Nanobody design against a DUF559 domain-containing protein

The target is a DUF559 domain-containing protein from Hyphomonadaceae bacterium.

Target sequence: MRNAKTQKFARSLRNSPTKAETILWKILRNLNIEKVKFRRQHPIPPYITDFAALEIKLIIEVDGATHSTEAELMYDQARTNFLVEKGFEIIRVWNDDIYKNLSGVLEYLASRISELKQTNKQTH

Starting nanobody, numbered sequentially along the chain: EVQLVESGGGLVQAGGSLRLSCAASGSTLSGNYVGWYRQAPGKQRVVVASIGSFGAISYSNSVKGRFTISRDNAKNTVYLQMNSLKPEDTAVYYCWLRTQLANSYWGQGTQVTVSS

Computed backbone of the complex, before any changes:
């Protein structure tokens, strides 16, 4: 039990977050933009999101262009539609933008987080 | 309705050049991921060059230094300038657009044939 479960968990880690996801997570966790907390690999069943800020209903997805089968594209579309219907805003960031224009990504994220936080605080 | 129309393919001798164009309608290219893929006979479709949503440009190792991707937002068109062409570049080239909402669109493809 213990050894087989540990090996399965280790295999999952090796096949999970990309380098780009790891870079973005370190930034999101450390910058504390507008004091908004992000959760990594957060489940919204039946799906798991890359990063979620539940306070402002924001999901950030890191995407890559290397696997584009019809089934993968349909799965991604259904997943996105579901999350939008649940009231989430989705920001999709590409691997190469993280590698080559991280400052532009972060400026956009900071601006959007600020706007979403203001919208959620309009109630009297 | 989103449509992507490729043009500019053809037959060219090794060492030659071609410029592919992909005109988009029904959606803007700016703010979205756009790229060129190619599929050689009996092979899977693979990425050649791309422009990310925030402007990052990437190339596959096999085309670095020979191909240049660019985008003209006013014409809603993405280009692939292909120089120093090799027989290994022979393939159907496809334009691909992926939106922030994860909708994906492909062009019909344009054939590029490089003779030795």
């Amino acid at each position: 039990m213990r050894n087989a479960k540990t090996q399965k968990f280790a295999r999952s880690l090796r096949n999970s977050p990309t380098k780009a996801e790891t870079i973005l997570w370190k930034i999101l966790r450390n910058l504390n933009i507008e004091k908004v907390k992000f959760r990594r690999q957060h489940p919204i069943p039946p799906y798991i999101t890359d990063f979620a800020a539940l306070e402002i209903k924001l999901i950030i997805e890191v995407d890559g262009a290397t696997h584009s089968t019809e089934a993968e594209l349909m799965y991604d579309q259904a997943r996105t539609n579901f999350l939008v219907e649940k009231g989430f805003e989705i920001i999709r960031v590409w691997n190469d933008d993280i590698y080559k224009n991280l400052s532009g990504v972060l400026e956009y994220l900071a601006s959007r987080i600020s706007e979403l936080k203001q919208t959620n605080k309009q109630t009297h | 309705e989103v449509q992507l129309v490729e043009s500019g393919g053809g037959l060219v001798q090794a060492g030659g050049s071609l410029r592919l164009s992909c005109a988009a309608s029904g959606s803007t290219l700016s703010g979205n991921y756009v790229g060129w893929y190619r599929q050689a006979p009996g092979k899977q479709r693979v990425v050649v060059a791309s422009i990310g949503s925030f402007g990052a440009i990437s190339y596959s190792n096999s085309v670095k230094g020979r191909f240049t991707i660019s985008r003209d937002n006013a014409k809603n068109t993405v280009y692939l300038q292909m120089n120093s062409l090799k027989p290994e570049d022979t393939a159907v080239y496809y334009c691909w657009l992926r939106t922030q909402l994860a909708n994906s669109y492909w062009g019909q493809g344009t054939q590029v044939t490089v003779s030795s």

All structures and outcomes here come from computer prediction, and none has been measured in an experiment.

Q: What does S53N do in the nanobody's CDR2?

A: Predicted binding is about the same. N53 keeps the backbone hydrogen bond to target D97 but loses serine's hydrogen bond to target W94. Binder S58 now bonds to W94 and binder Y37 meets target L73, which may compensate. The starting sequence remains the working design.

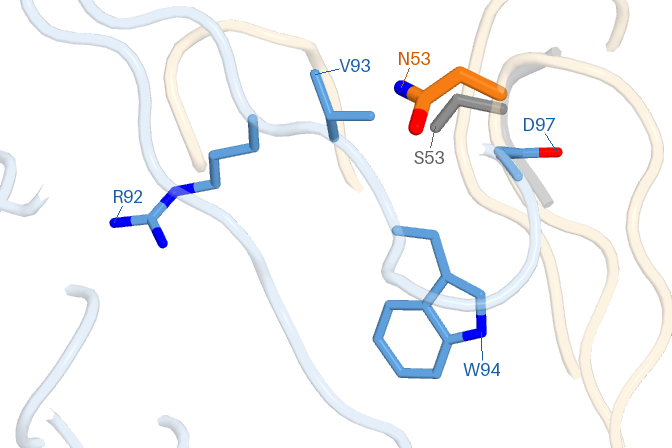
S53N near target R92, V93, W94 and D97, with the old side chain gray, the new one orange and target residues blue, as in all close-ups. Only one of the repeated predictions is pictured each time, with dashes for its possible hydrogen bonds; some don't hold up in repeat predictions, and the text doesn't count them.

Q: How does R98D, in CDR3, fare?

A: It is expected to hurt and is not kept. Binder R98 forms salt bridges with target D63 and D76 and rests against target W94, although it also lies near the positive target R92. The variant has no reliable modelled placement, but aspartate would plausibly turn those salt bridges into repulsion.

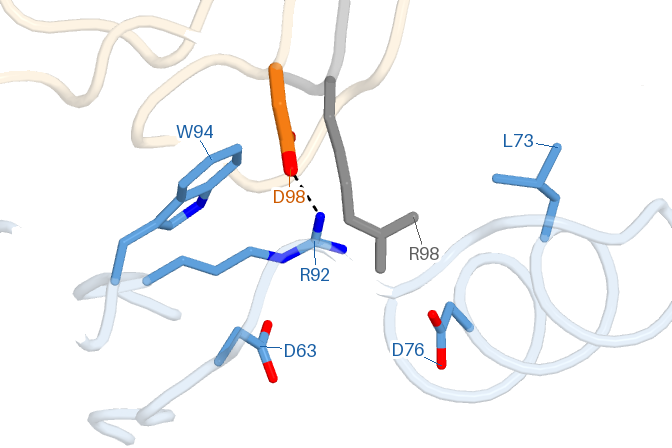
R98D with target D63, L73, D76, R92 and W94.

Q: What follows from A56E in CDR2?

A: Predicted binding is weaker, so alanine stays. Binder A56 nestles against target D96, D97 and K100, with a backbone hydrogen bond to D97. Where the variant sits is uncertain. Glutamate may be too large here, and its charge is a poor match for the neighbouring aspartates.

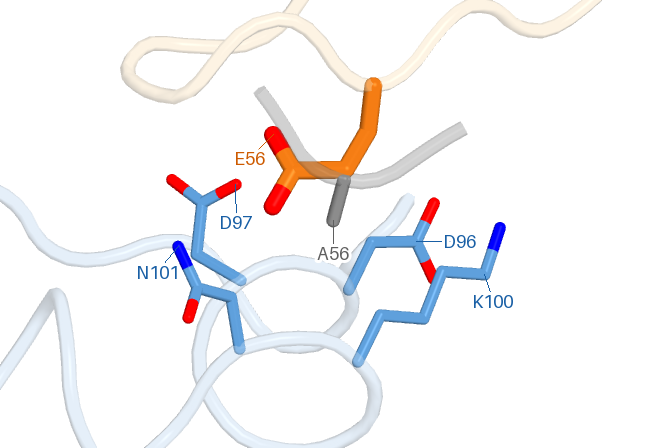
A56E with target D96, D97, K100 and N101.

Q: What about S104M in CDR3?

A: The mutation is expected to hurt and is dropped. Binder S104 lies against target L73. Methionine might seem a natural partner for leucine, but no dependable complex emerges, and the contacts do not explain why.

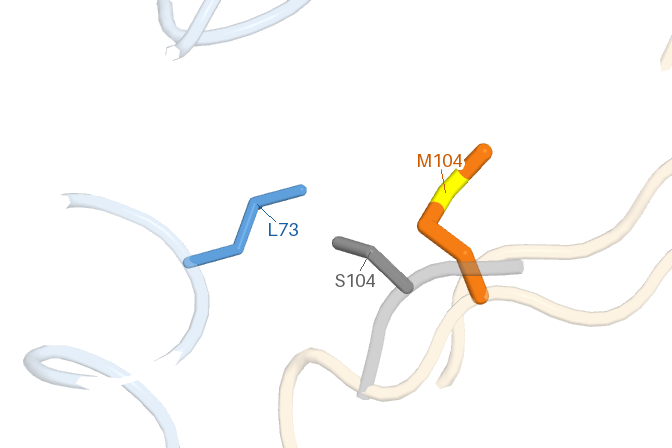
S104M beside target L73.

Q: What happens with G52N+G55N in CDR2?

A: The pair weakens predicted binding and is set aside. Binder G52 only grazes target W94 and D97, while binder G55 makes a backbone hydrogen bond to D97. The variant cannot be placed with confidence. Asparagine could crowd or reshape this loop, but neither mutation can be blamed individually.

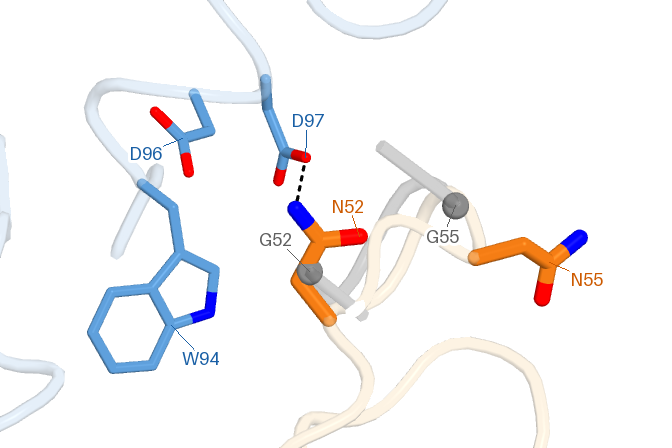
G52N+G55N with target W94, D96 and D97.

Q: How does I57F affect the design?

A: It is expected to hurt, and isoleucine is retained. This CDR2 residue hydrogen bonds to target K100 through its backbone, so a ring has no obvious side-chain contact to improve. The variant's position on the target is unresolved, as is the cause.

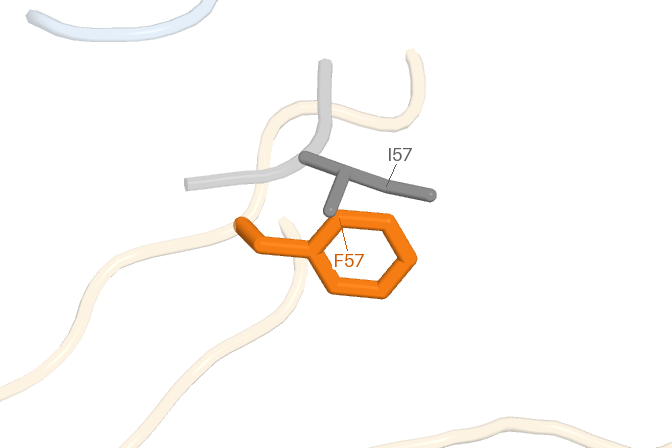
I57F, with no target residue close enough to draw.

Q: What does A56I do?

A: Predicted binding is again weaker than with alanine, which stays. The model finds no trustworthy arrangement to replace the fit of binder A56 against target D96, D97 and K100. Since both neutral isoleucine and charged glutamate do worse, limited room is a reasonable inference.

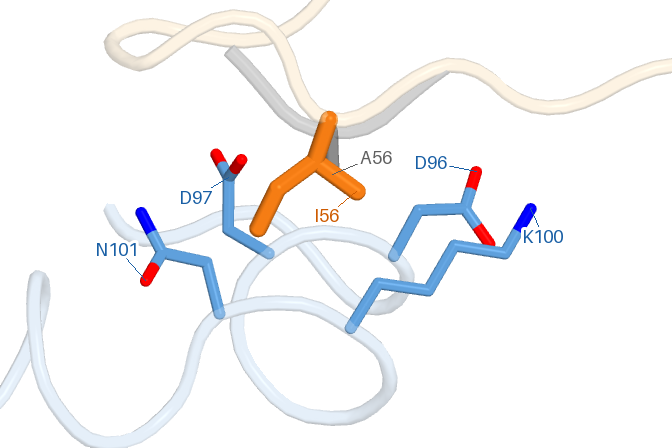
A56I laid onto the earlier design's pose, with target D96, D97, K100 and N101.

Q: What is the effect of Q100V in CDR3?

A: Valine is expected to hurt and is not adopted. Binder Q100 lies along target R92, with hydrogen bonds involving the backbone of each residue. The variant lacks a reliable placement. Valine has no amide, so losing a side-chain bond to the target's strand may be the cost.

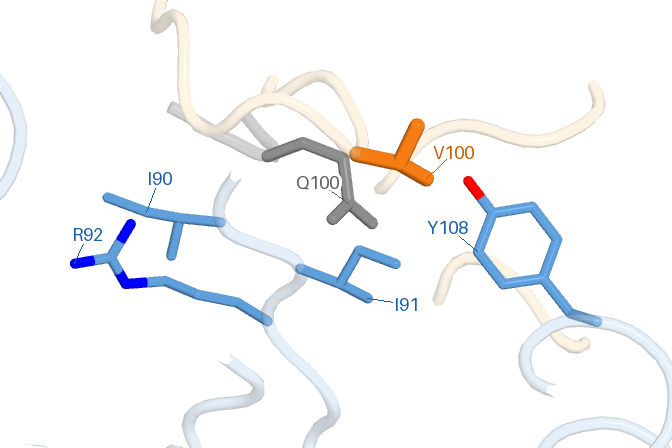
Q100V with target I90, I91, R92 and Y108.

Q: How does S58W+A102Y turn out?

A: Predicted binding weakens, and the working design is unchanged. Binder S58 in CDR2 hydrogen bonds to target D96, and binder A102 in CDR3 sits against target D76. With large aromatics at both sites, no convincing complex is modelled. Crowding is possible at either one.

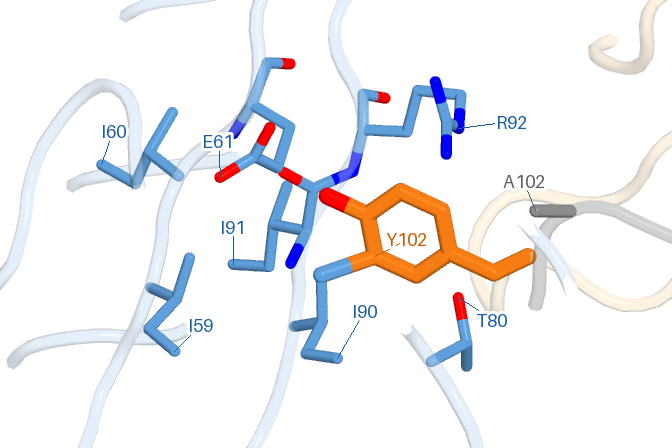
A102Y with target I59, I60, E61, T80, I90, I91 and R92.

Q: What comes of S53G+S58A in CDR2?

A: Predicted binding is much stronger, and this variant becomes the working design. G53 keeps the backbone bond to target D97 but gives up serine's bond to target W94. A58 loses the bond to target D96 and only brushes D96 and target K100. Lost hydrogen bonds do not explain a gain. Glycine may let the loop settle more comfortably, but the credit belongs to the pair.

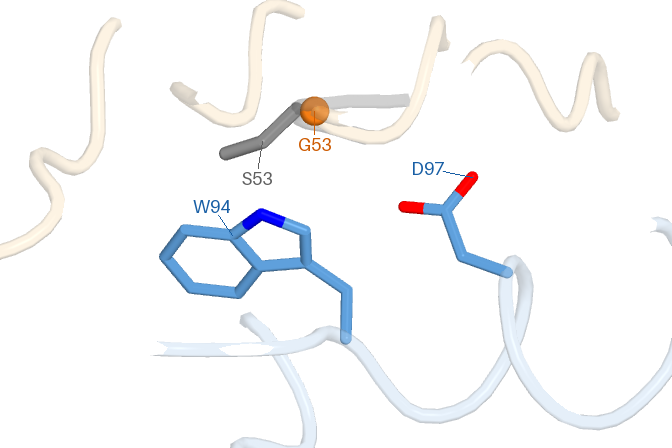
S53G with target W94 and D97.

Q: What does G53P do to this working design?

A: It is expected to hurt, so glycine stays. Proline restricts the backbone and has no amide hydrogen, which may explain why the bond to target D97 disappears. P53 only skims target R92, W94 and D97, and the nanobody shifts. New contacts include a salt bridge from binder R45 to target E70, but binder W96, R98 and L101 lose their packing against target A65, W94 and T80, respectively.

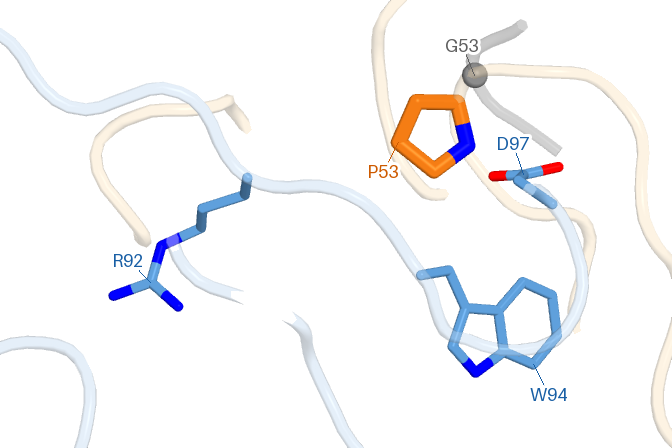
G53P with target R92, W94 and D97.

Q: How does L101I, in CDR3, compare?

A: Predicted binding is far weaker, and leucine is kept. Binder L101 rests on the helix residue T80 of the target and bonds to it through the backbone. The variant has no dependable placement. Isoleucine is the same size but branches nearer the backbone, which may disturb that fit.

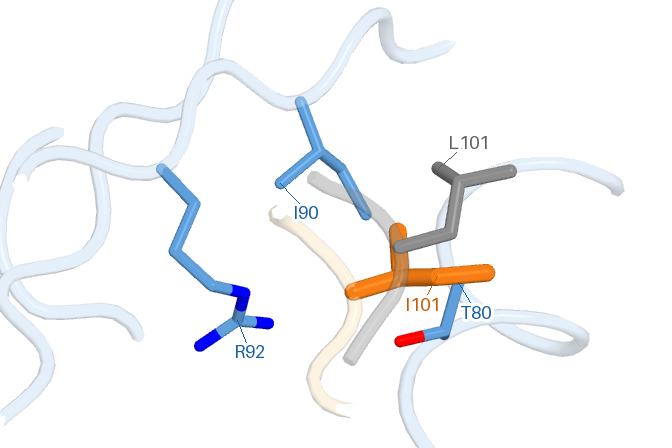
L101I laid onto the earlier design's pose, with target T80, I90 and R92.

Q: What happens with G31L in CDR1?

A: It is expected to help greatly and joins the working design. Binder G31 offers only a backbone hydrogen bond to target W94. Leucine preserves that bond and adds contact with target Y108, probably giving the aromatic ring a well-fitting nonpolar partner.

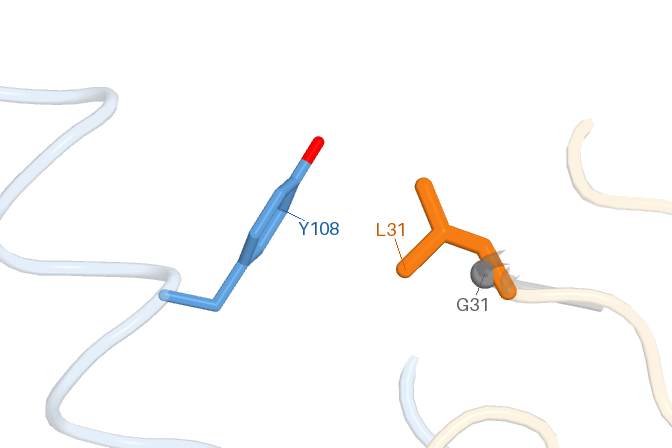
G31L beside target Y108.

Q: What is the result of L31Y+W96L?

A: Predicted binding is much weaker, and neither mutation is carried forward. Y31 still meets target Y108 but loses the backbone bond to target W94. In CDR3, binder W96 covers the target loop of A65, T66 and H67, whereas the smaller L96 makes no lasting contact. Binder L101 gains target I90, but binder Y37, F54 and R98 lose packing against target H67, W94 and D63, respectively. Either mutation could be responsible.

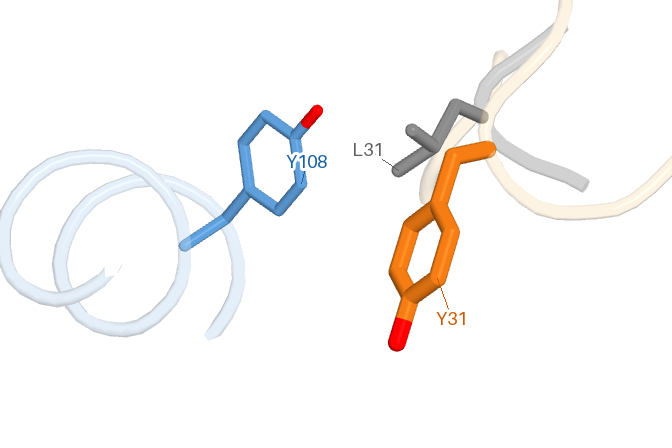
L31Y beside target Y108.

Q: And L31V on its own?

A: Valine is expected to hurt, so leucine remains. Both residues make the backbone bond to target W94 and touch target Y108, so the contacts alone do not explain the difference. The shorter valine may cover the ring less well.

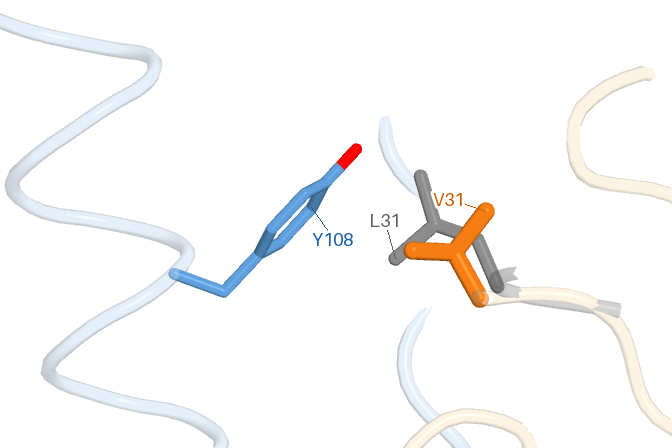
L31V beside target Y108.

Q: How does Q100W fare?

A: Predicted binding falls sharply, and glutamine stays. Its hydrogen bonds and packing with target R92 give way to an uncertain complex. Both small valine and large tryptophan do worse, suggesting that this strand suits glutamine's slender shape and polar tip.

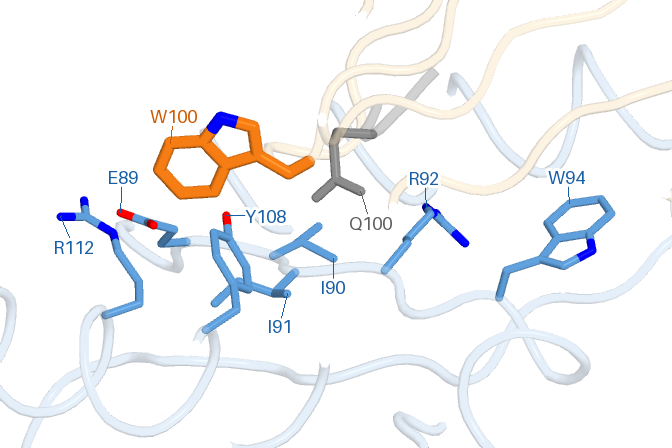
Q100W with target E89, I90, I91, R92, W94, Y108 and R112.

Q: What does G53A do?

A: It is expected to hurt badly and is discarded. A53 loses the backbone bond to target D97, hardly reaching that residue, and the nanobody moves. Binder L31 loses its bond to target W94, while binder Y33 and Y37 trade target A65 and H67 for R92 and L73. The R45 salt bridge to target E70 reappears. Serine and asparagine both kept the D97 bond in the starting background, so size alone is an unlikely explanation. The present loop may rely on glycine's backbone freedom.

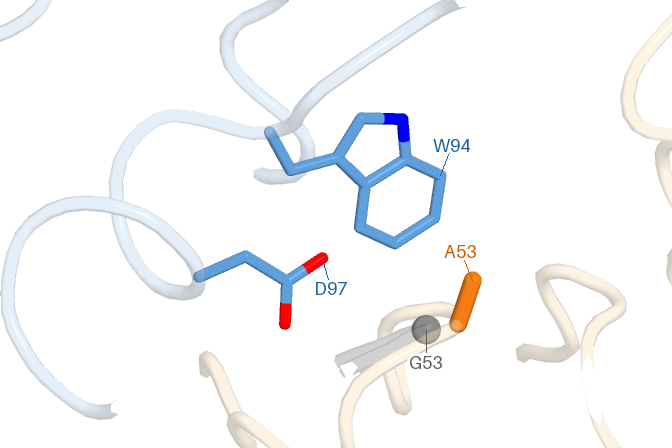
G53A with target W94 and D97.

Q: What is the effect of G52S?

A: Predicted binding is stronger, and the mutation enters the working design. Where binder G52 only grazes target W94 and D97, serine sits against W94, and binder L101 regains its backbone bond to target T80. A small side chain seems to fill spare room. Asparagine was tried here only together with G55N, so the size limit is unknown.

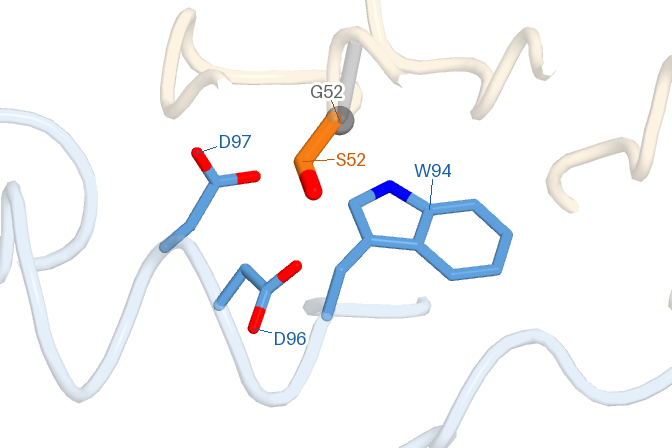
G52S with target W94, D96 and D97.

The best design overall is G31L+G52S+S53G+S58A, with a confidently modelled interface and much stronger predicted binding than the start.

Final sequence: EVQLVESGGGLVQAGGSLRLSCAASGSTLSLNYVGWYRQAPGKQRVVVASISGFGAIAYSNSVKGRFTISRDNAKNTVYLQMNSLKPEDTAVYYCWLRTQLANSYWGQGTQVTVSS

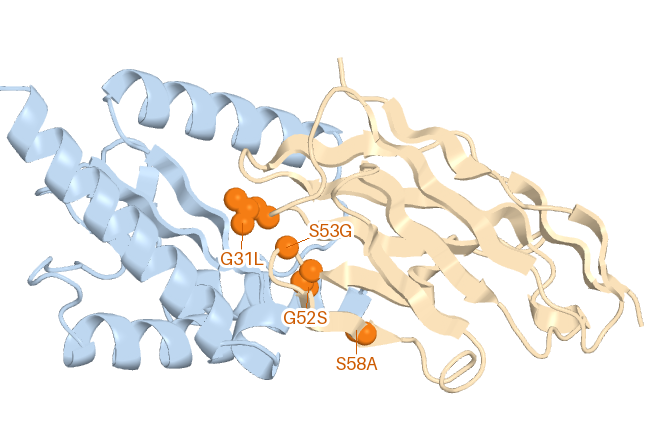
The final complex, with the target pale blue, the binder pale orange and side chains that differ from the start as orange spheres.

The predictions favor a binder that surrounds target W94 and presents CDR2 backbone to target D97, K100 and N101. That loop does best with serine at 52, glycine at 53 (introduced with alanine at 58), a small alanine at 56 and isoleucine at 57. Binder F54, never varied, lies against target V93, W94, V105 and Y108, while leucine at binder 31 adds nonpolar contact with Y108.

In CDR3, the predictions favor a positive R98 for target D63 and D76, a polar Q100 along target R92, and L101 against target T80. Binder W96 covers the target loop from A65 to H67, though it was never changed alone. The changes to avoid are negative charge at binder 98, bulk at 56, proline or alanine at 53, valine at 31, valine or tryptophan at 100, phenylalanine at 57, isoleucine at 101 and methionine at 104.